A proline set in a helix, with valine and phenylalanine close by, marks the middle of this site on a DUF4325 domain-containing protein. The binder is an antibody Fv. No experimental data back the structures or binding outcomes described here; both are predictions.

Target sequence: MLEIKYDVAKEYYPRPMGRARKDGLHSGERFREEVLLPFFQSLKTNPNQILVLDFNGISTAGSSYLEESFGGLIRKNGYRKSDLNRHLKIVVDDDLKELITDRIEKYINDAESKVK

Starting heavy and light chains: VH: EVQLVQSGAEVKKPGSSVKVSCKASGGSSDNNIISWVRQAPGQGLEWMGVINIVDGGTDYAQKFQGRVTITADESTSTAYMELSSLRSEDTAVYYCARHLEGIFLPILGYWGQGTLVTVSS VL: NFMLTQPHSVSESPGKTVTISCTRSSGSSSYSPVQWYQQRPGSAPTTVIYRYDRRPSGVPDRFSGSIDSSSNSASLTISGLKTEDEADYYCQSYDTSTEEIVFGGGTKLTVL

The predicted pose of the binder on its target:
């Protein structure tokens, strides 16, 4: 699989937070719609890709930002946990794992559990 | 260095089909994604569809679904666009454009010279 | 699907600055970053800006791009205008609801 790297702190923002675009410029809704969703839709023509999201440069990430970004793909865009597991890779140092990776996993699992 | 060379101008009758070729050369990627875009005389740009030359994956604009077929020959790095059931309003310059590498957004980084297709009786 | 609206034409004198707007016509926020293409008469388009404000190698720094997050619009700014900048300019985005590439209607820049 081809890895496409995305440095969240440099290419998006070092302190993403907020749920909707109205809550701030670097919200979860914006990240989902401008970064995650275009990537997932590109799999139609480029199915063998993985988006590698590097979070090591961030100083914080809001809960609403993470839930809207990743849980929102399932709740609003019709993707499944298996799609996210196959095509997303989260890169953090071990000391950020609880703050980033574990919360993303929780929000994906919560959203998946509510799919009919 | 990245170059897209298209086939020559064509004159077609209404109801016929046209097939335009686009040979891609240069670049360093195993991933070669080509969009087709047309421009009627004095008008703007209109996206028609896309192909990944390497694996043959395609997608089409809704307006052209059912009339356009995009194919590729990976061995020659050539994409083809065939438009069927031609009408006078299909008279346009047809461009191929190669997407930027290492990015998932559809950014048309390199353009062919264009192929004029004229549909007249 | 959404439309990208550009002014039909703009004009300005050499050495001056112009700004060309690209406004999404719907109130939806569901769109991707904006690209800008220059098309000189009789020529194929070339990329002058991608992802709102990034310049490809070889594009002069007098070309710049920006966004206004509150008005759902992007802008191309050309400072220090030269007669060679006379061209048609197209913005382009990606509509995530239709999964299609969308172009603006184009802006004819005249350098007087």
């Amino acid at each position: 699989m081809l890895e496409i790297k995305y440095d969240v702190a440099k290419e998006y923002y070092p302190r993403p937070m907020g749920r909707a675009r109205k809550d701030g410029l670097h919200s979860g809704e914006r990240f989902r719609e401008e970064v995650l969703l275009p990537f997932f839709q590109s799999l139609k023509t480029n199915p063998n890709q993985i988006l590698v999201l590097d979070f090591n440069g961030i100083s914080t990430a809001g809960s609403s930002y993470l839930e809207e970004s990743f849980g929102g793909l399932i709740r609003k865009n019709g993707y499944r946990k298996s799609d996210l597991n196959r095509h997303l890779k989260i890169v953090v140092d071990d000391d950020l794992k609880e703050l980033i990776t574990d919360r993303i996993e929780k929000y994906i699992n919560d959203a998946e559990s509510k799919v009919k | 260095e990245v170059q897209l060379v298209q086939s020559g101008a064509e004159v077609k009758k209404p109801g016929s089909s046209v097939k335009v070729s686009c040979k891609a050369s240069g670049g360093s990627s195993d991933n070669n994604i080509i969009s087709w875009v047309r421009q009627a005389p004095g008008q703007g740009l209109e996206w028609m569809g896309v192909i990944n030359i390497v694996d043959g994956g395609t997608d089409y604009a809704q307006k052209f679904q059912g009339r356009v077929t995009i194919t590729a020959d990976e061995s020659t790095s050539t994409a083809y666009m065939e438009l069927s059931s031609l009408r006078s309003e299909d008279t346009a310059v047809y461009y191929c454009a190669r997407h930027l590498e290492g990015i998932f957004l559809p950014i048309l980084g390199y353009w062919g010279q264009g192929t004029l297709v004229t549909v007249s009786s | 699907n959404f439309m990208l609206t550009q002014p039909h034409s703009v004009s300005e004198s050499p050495g001056k600055t112009v700004t060309i707007s690209c406004t999404r016509s719907s109130g939806s926020s569901s769109y991707s970053p904006v690209q800008w293409y220059q098309q000189r008469p009789g020529s194929a388009p070339t990329t002058v800006i991608y992802r709102y404000d990034r310049r490809p190698s070889g594009v002069p720094d007098r070309f710049s791009g920006s966004i206004d997050s509150s008005s759902n619009s992007a802008s191309l700014t050309i400072s220090g205008l030269k007669t060679e900048d006379e061209a048609d300019y197209y913005c382009q985005s990606y509509d995530t609801s239709t999964e299609e590439i969308v172009f603006g209607g184009g802006t004819k820049l005249t350098v007087l």

Numbering runs sequentially along each chain, without an antibody scheme. Binder residues are marked heavy or light.

In the starting model, which is the first working design, heavy Phe104 of CDR-H3 nestles against target Val35, Pro38, Phe39 and Leu51. Heavy Leu105 and light Tyr94 also lean on that proline. From CDR-L3, light Tyr94 and the backbone of light Thr96 hydrogen-bond to target Gln41. Heavy Asp59 and light Glu99 form salt bridges with target Lys44, while heavy Asn52 hydrogen-bonds to target Asn46 and the backbone of Thr45. Light Arg51 pairs with target Glu11.

The first candidate, heavy F104R with light S29V, is predicted to hurt binding badly. Heavy Phe104 covers the hydrophobic patch and light Ser29 only grazes target Glu33, but after mutation the antibody cannot be placed reliably. Putting a charge against nonpolar side chains is the likelier cause, though neither mutation is tested alone.

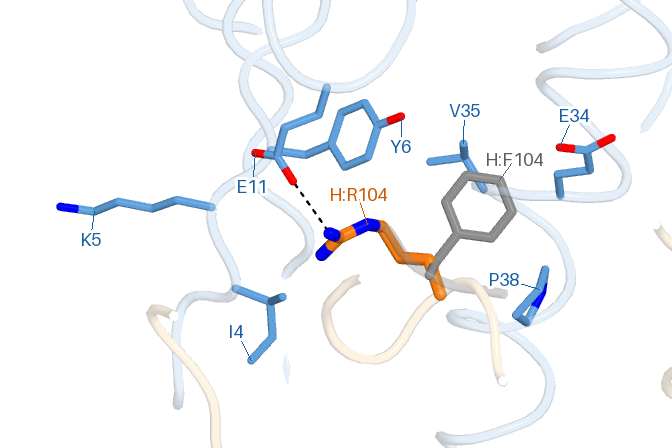
Heavy F104R near target Val35 and Pro38, the old binder overlaid on the new pose, with the old side chain gray, the new one orange and target residues blue. In every panel, a dashed line is a polar contact in that particular model; the text counts only contacts that most of the models share.

The candidate with heavy I33L and light E99V will presumably bind far more weakly than the working design. Beforehand, heavy Ile33 of CDR-H1 brushes target Asn46, and light Glu99 rests on target Gln41 while pairing with Lys44. No trustworthy complex emerges afterward. Valine cannot make the salt bridge, which may account for some of the loss.

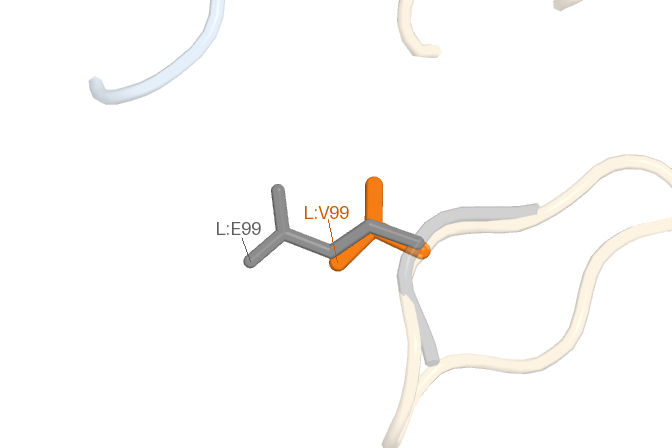
Light E99V, the old binder overlaid on the new pose.

According to the prediction, heavy L105P binds far worse than the working design. The leucine lies against target Pro38, whereas the proline variant has no dependable placement. Proline has less reach and restricts the backbone, so it may also distort CDR-H3 beside heavy Phe104.

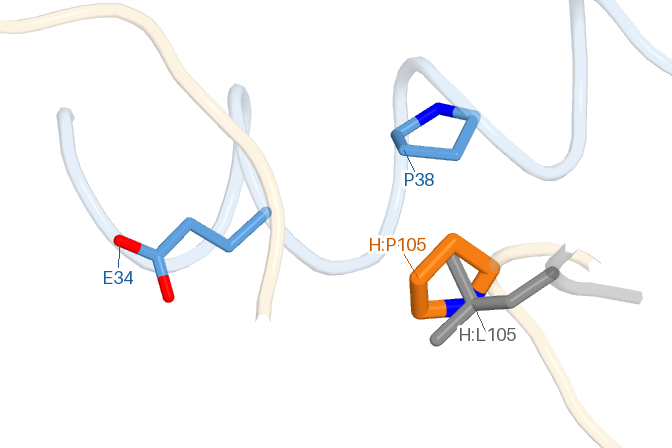
Heavy L105P with target Glu34 and Pro38.

For heavy L105I with light E99S, the takeaway is that predicted binding deteriorates sharply. The original residues engage target Pro38, Gln41 and Lys44; the new model is too uncertain to assign contacts. Isoleucine branches closer to the backbone than leucine and serine lacks glutamate's charge, so either could be responsible.

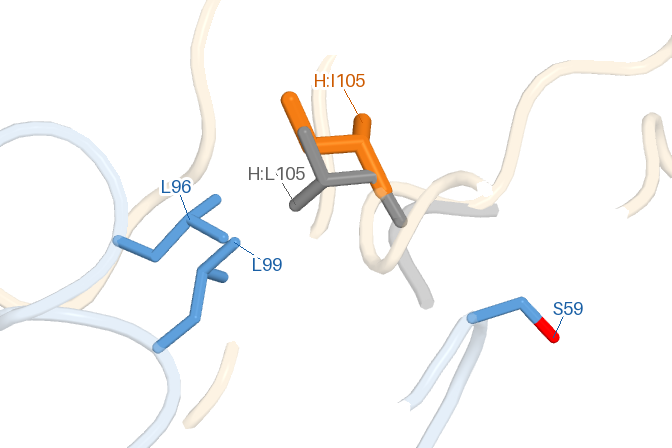
Heavy L105I with target Ser59, Leu96 and Leu99, the old binder overlaid on the new pose.

The combination of heavy D55E and light S30G helps modelled binding. Heavy Asp55 in CDR-H2 hardly reaches target Thr45 and Pro47, but glutamate, one methylene longer, rests on Pro47 and hydrogen-bonds to target Asn48. Light position 30 skims target Glu33 either way. The added reach is a plausible explanation, and both mutations enter the working design.

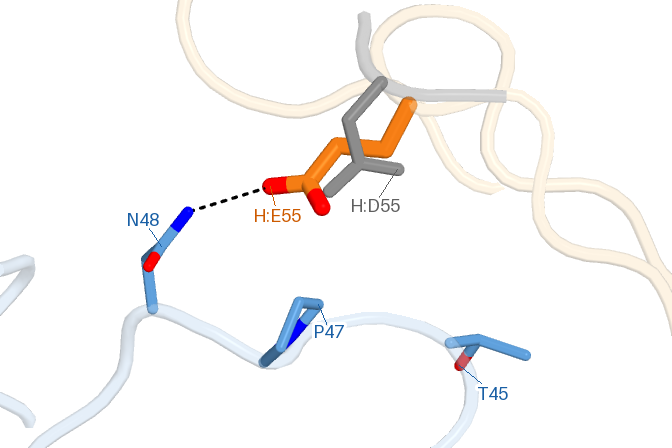
Heavy D55E with target Thr45, Pro47 and Asn48.

Light Y52F with light E99D is expected to show much weaker binding than the working design. Light Tyr52 in CDR-L2 lies against target Glu34 and hydrogen-bonds to it, while light Glu99 pairs with target Lys44. The candidate finds no convincing orientation. Both mutations look conservative, yet one removes a hydroxyl and the other shortens an acid, possibly disrupting both polar links.

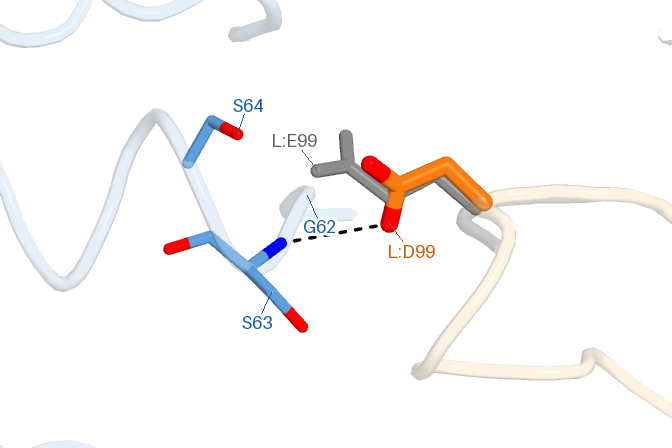
Light E99D with target Gly62, Ser63 and Ser64, the old binder overlaid on the new pose.

The prediction has heavy G102K with light E99I binding far worse than the working design. Heavy Gly102 just meets target Ile4, whereas lysine forms a salt bridge with target Glu11, and heavy Phe104 extends its packing to Ile4. Light Ile99 stays against target Gln41 but gives up the salt bridge to Lys44, and heavy Glu55 loses its bond to target Asn48. The new contacts apparently do not compensate.

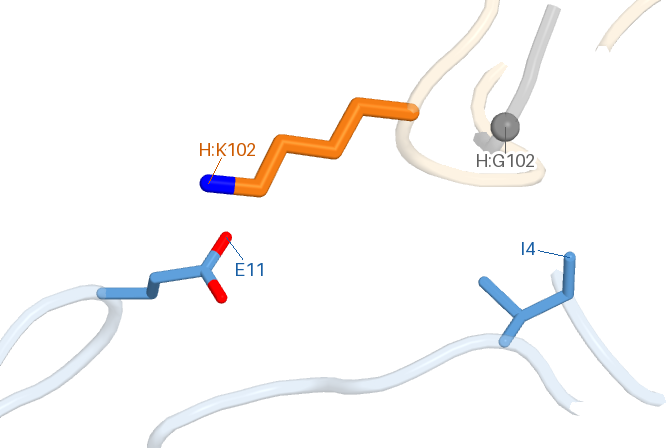
Heavy G102K with target Ile4 and Glu11.

With heavy I103D, computed binding improves. Old and new side chains alike make only glancing contact with target Ile4, and the salt bridge from light Arg51 to target Glu11 disappears. The contacts do not explain this gain. The mutation joins the working design.

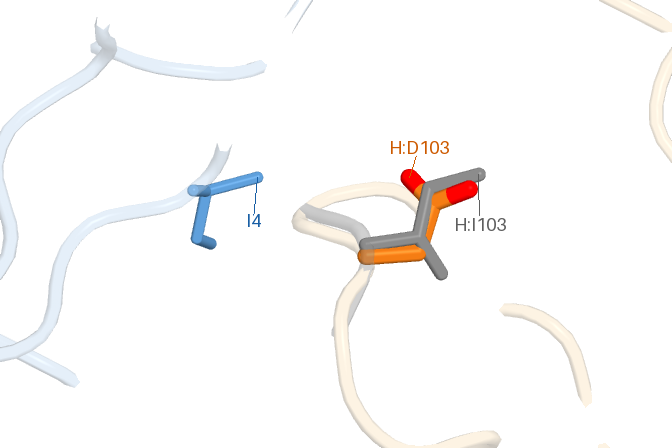
Heavy I103D with target Ile4.

Heavy V50I together with light P33L hurts predicted binding. Before and after, the heavy position scarcely meets target Thr45 and the light position scarcely meets target Glu34. Light Arg51 regains its salt bridge, while light Thr96 stops packing against target Gln41. The larger side chains may nudge neighboring loops without adding useful contact themselves.

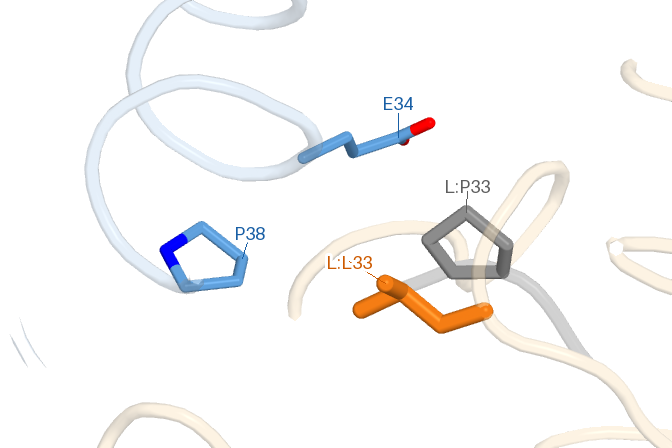
Light P33L with target Glu34 and Pro38.

The light G30A candidate will presumably bind far more weakly than the working design. The glycine, in CDR-L1, only brushes target Glu33, yet with alanine no reliable complex is found. So faint a contact does not explain the drop, although a change in loop shape is possible.

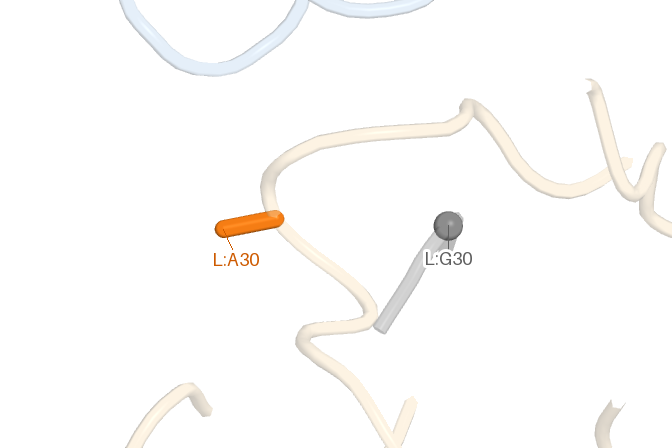
Light G30A, the old binder overlaid on the new pose.

According to the prediction, heavy I33D with light Y31N binds much worse than the working design. There, heavy Ile33 sits against target Asn46, and light Tyr31 skirts target Arg21, Glu33 and Glu34. The candidate's placement is uncertain. Both mutations trade nonpolar surface for smaller polar groups, which may weaken packing, but their effects cannot be separated.

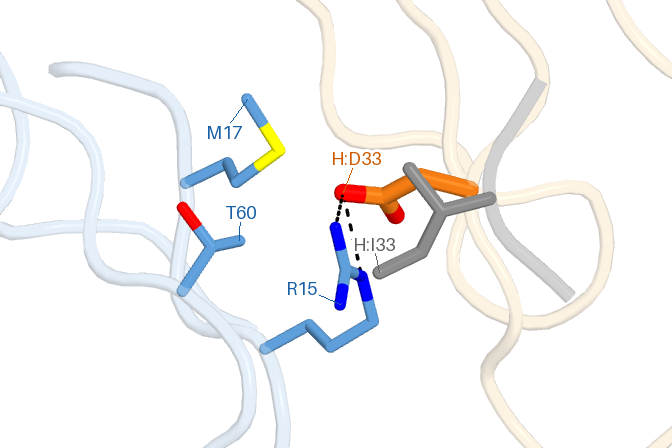
Heavy I33D with target Arg15, Met17 and Thr60, the old binder overlaid on the new pose.

The takeaway for heavy F104Y with light Y52N is a steep fall in modelled binding. The antibody shifts, and heavy Tyr104 leaves the hydrophobic patch for packing and a backbone hydrogen bond at target Ile58. Light Asn52 holds no lasting contact where tyrosine bonded to target Glu34. Heavy Asn52 and heavy Leu105 also release target Asn46 and Pro38, respectively. The patch may not accept a hydroxyl, or the shorter light side chain may fail to anchor the antibody.

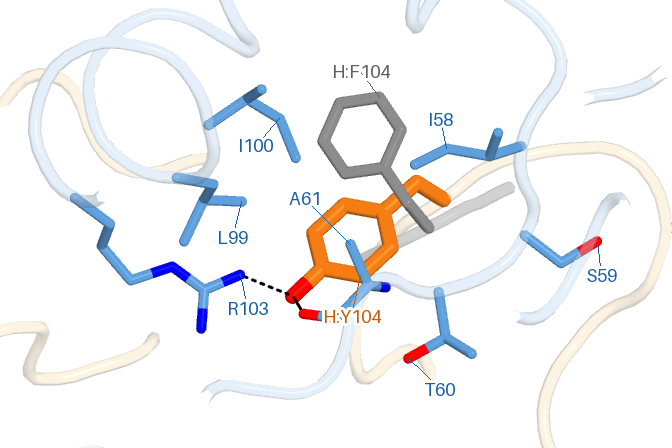
Heavy F104Y with target Ile58, Ser59 and Thr60, the old binder overlaid on the new pose.

The pairing of heavy N52M and heavy G57S is about neutral for predicted binding. Methionine replaces the asparagine's hydrogen bond to target Asn46 with packing against Thr45 and Asn46. Serine rests on target Thr45 and bonds to its backbone, where glycine hardly made contact. Gains and losses may cancel, and the working design stays unchanged.

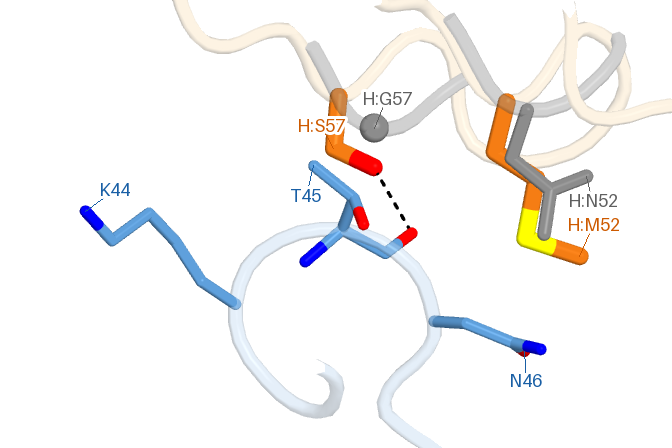
Heavy N52M and heavy G57S with target Lys44, Thr45 and Asn46.

Light Y31T is expected to bind more weakly than the working design. Both residues make only faint contact with target Arg21, Glu33 and Glu34. Heavy Asn52 even recovers its bond to the target Thr45 backbone, and light Arg51 its salt bridge. The contacts leave the loss unexplained, though the ring's bulk may matter at this edge.

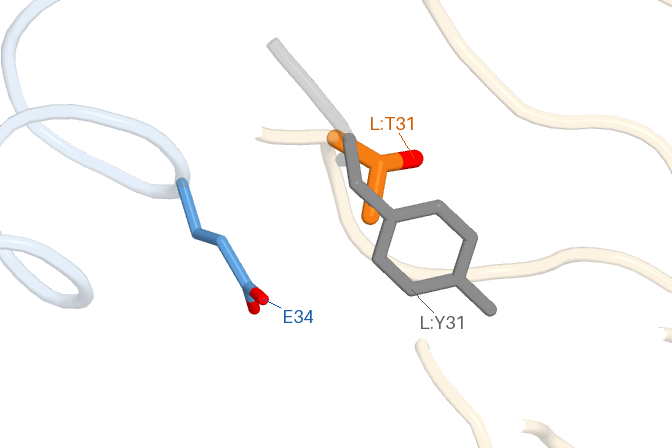
Light Y31T with target Glu34.

By the prediction, heavy G57I with light S32G binds better than the working design. Where heavy Gly57 merely grazed target Thr45, isoleucine lies across Thr45 and Pro47, and heavy Glu55 gives up its packing on that proline. Light Gly32 keeps the serine's slight contact with target Glu34 but not with Pro38. Heavy Asn52 regains its bond to the Thr45 backbone, and light Arg54 settles against target Glu11. Better coverage of the target loop plausibly helps, though the credit cannot be divided. Both mutations are kept.

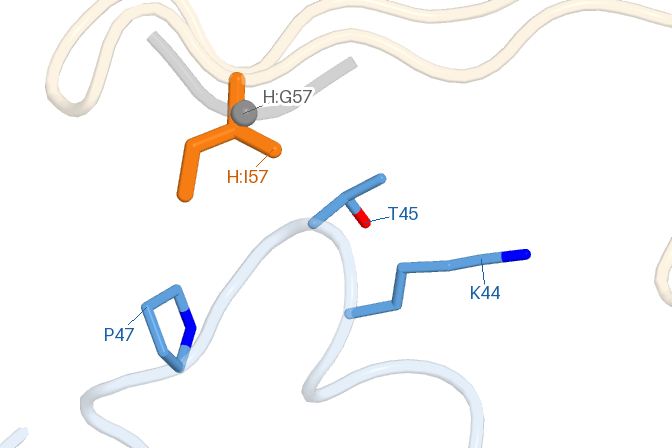
Heavy G57I with target Lys44, Thr45 and Pro47.

For light G30S, a return to the starting residue, computed binding holds roughly steady. Glycine brushes target Glu33, while serine has no consistent partner. This suggests that heavy D55E supplied the earlier paired gain, although the surrounding loop has since changed. The working design keeps glycine.

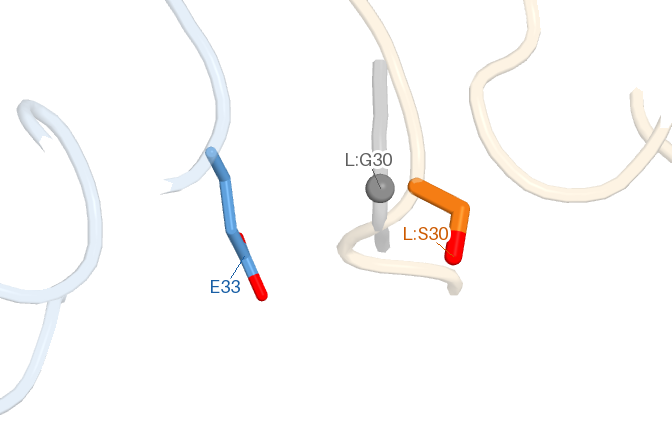
Light G30S with target Glu33.

The heavy I57L mutation is essentially neutral for predicted binding. Leucine covers target Thr45 and Pro47 as isoleucine does, suggesting that this spot accepts either branching pattern. Isoleucine is retained.

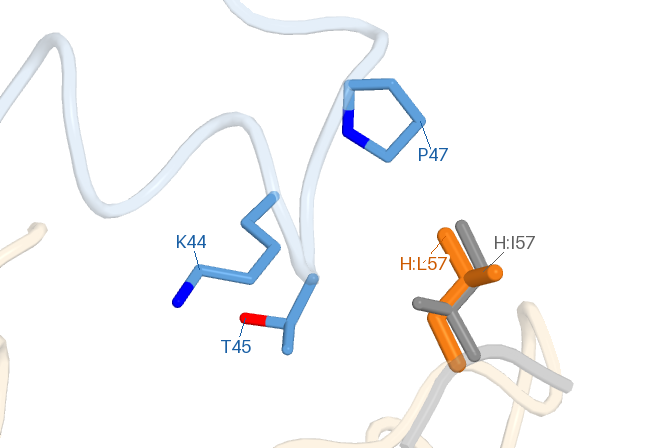
Heavy I57L with target Lys44, Thr45 and Pro47.

The best design overall carries heavy D55E, G57I and I103D with light S30G and S32G. It is predicted to bind far better than the starting antibody, and its interface is modelled with confidence.

Final heavy and light chains: VH: EVQLVQSGAEVKKPGSSVKVSCKASGGSSDNNIISWVRQAPGQGLEWMGVINIVEGITDYAQKFQGRVTITADESTSTAYMELSSLRSEDTAVYYCARHLEGDFLPILGYWGQGTLVTVSS VL: NFMLTQPHSVSESPGKTVTISCTRSSGSSGYGPVQWYQQRPGSAPTTVIYRYDRRPSGVPDRFSGSIDSSSNSASLTISGLKTEDEADYYCQSYDTSTEEIVFGGGTKLTVL

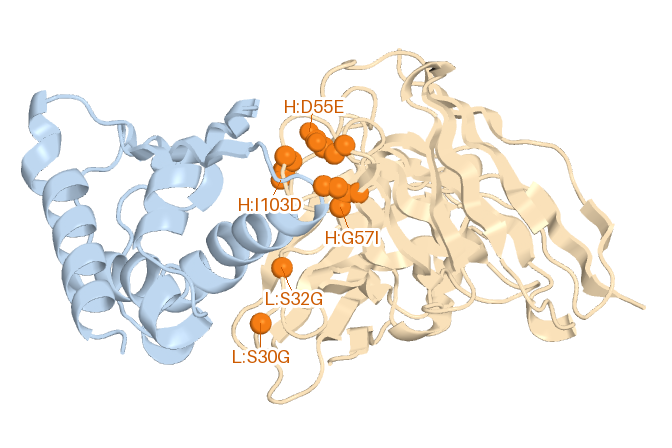
The whole final complex, with the target pale blue, the binder pale orange and side chains that differ from the start as orange spheres.

Against this target, the predictions favor a nonpolar center: phenylalanine at heavy 104 over target Val35, Pro38, Phe39 and Leu51, with leucine at heavy 105 beside it. Around that center they favor polar partners with enough reach. Light Tyr52 serves target Glu34, light Tyr94 and the light Thr96 backbone serve target Gln41, and heavy Asp59 and light Glu99 serve target Lys44. Every candidate that replaces heavy Phe104, light Tyr52 or light Glu99 fares far worse in prediction, though always alongside another mutation. The case for heavy Asp59, light Tyr94 and light Thr96 rests on modelled contacts alone.

Along target Thr45 to Asn48, the predictions favor glutamate at heavy 55 and a branched aliphatic residue at heavy 57, with heavy Asn52 supplying hydrogen bonds. They also prefer aspartate at heavy 103, for unclear reasons, and tyrosine at light 31, which lies against target Arg21 in the final model. They disfavor proline at heavy 105 and alanine at light 30, although glycine and serine are both accepted at the latter. A salt bridge to target Glu11 appears dispensable, so the predictions give no reason to pursue it at the expense of the hydrophobic center or the pairing with target Lys44.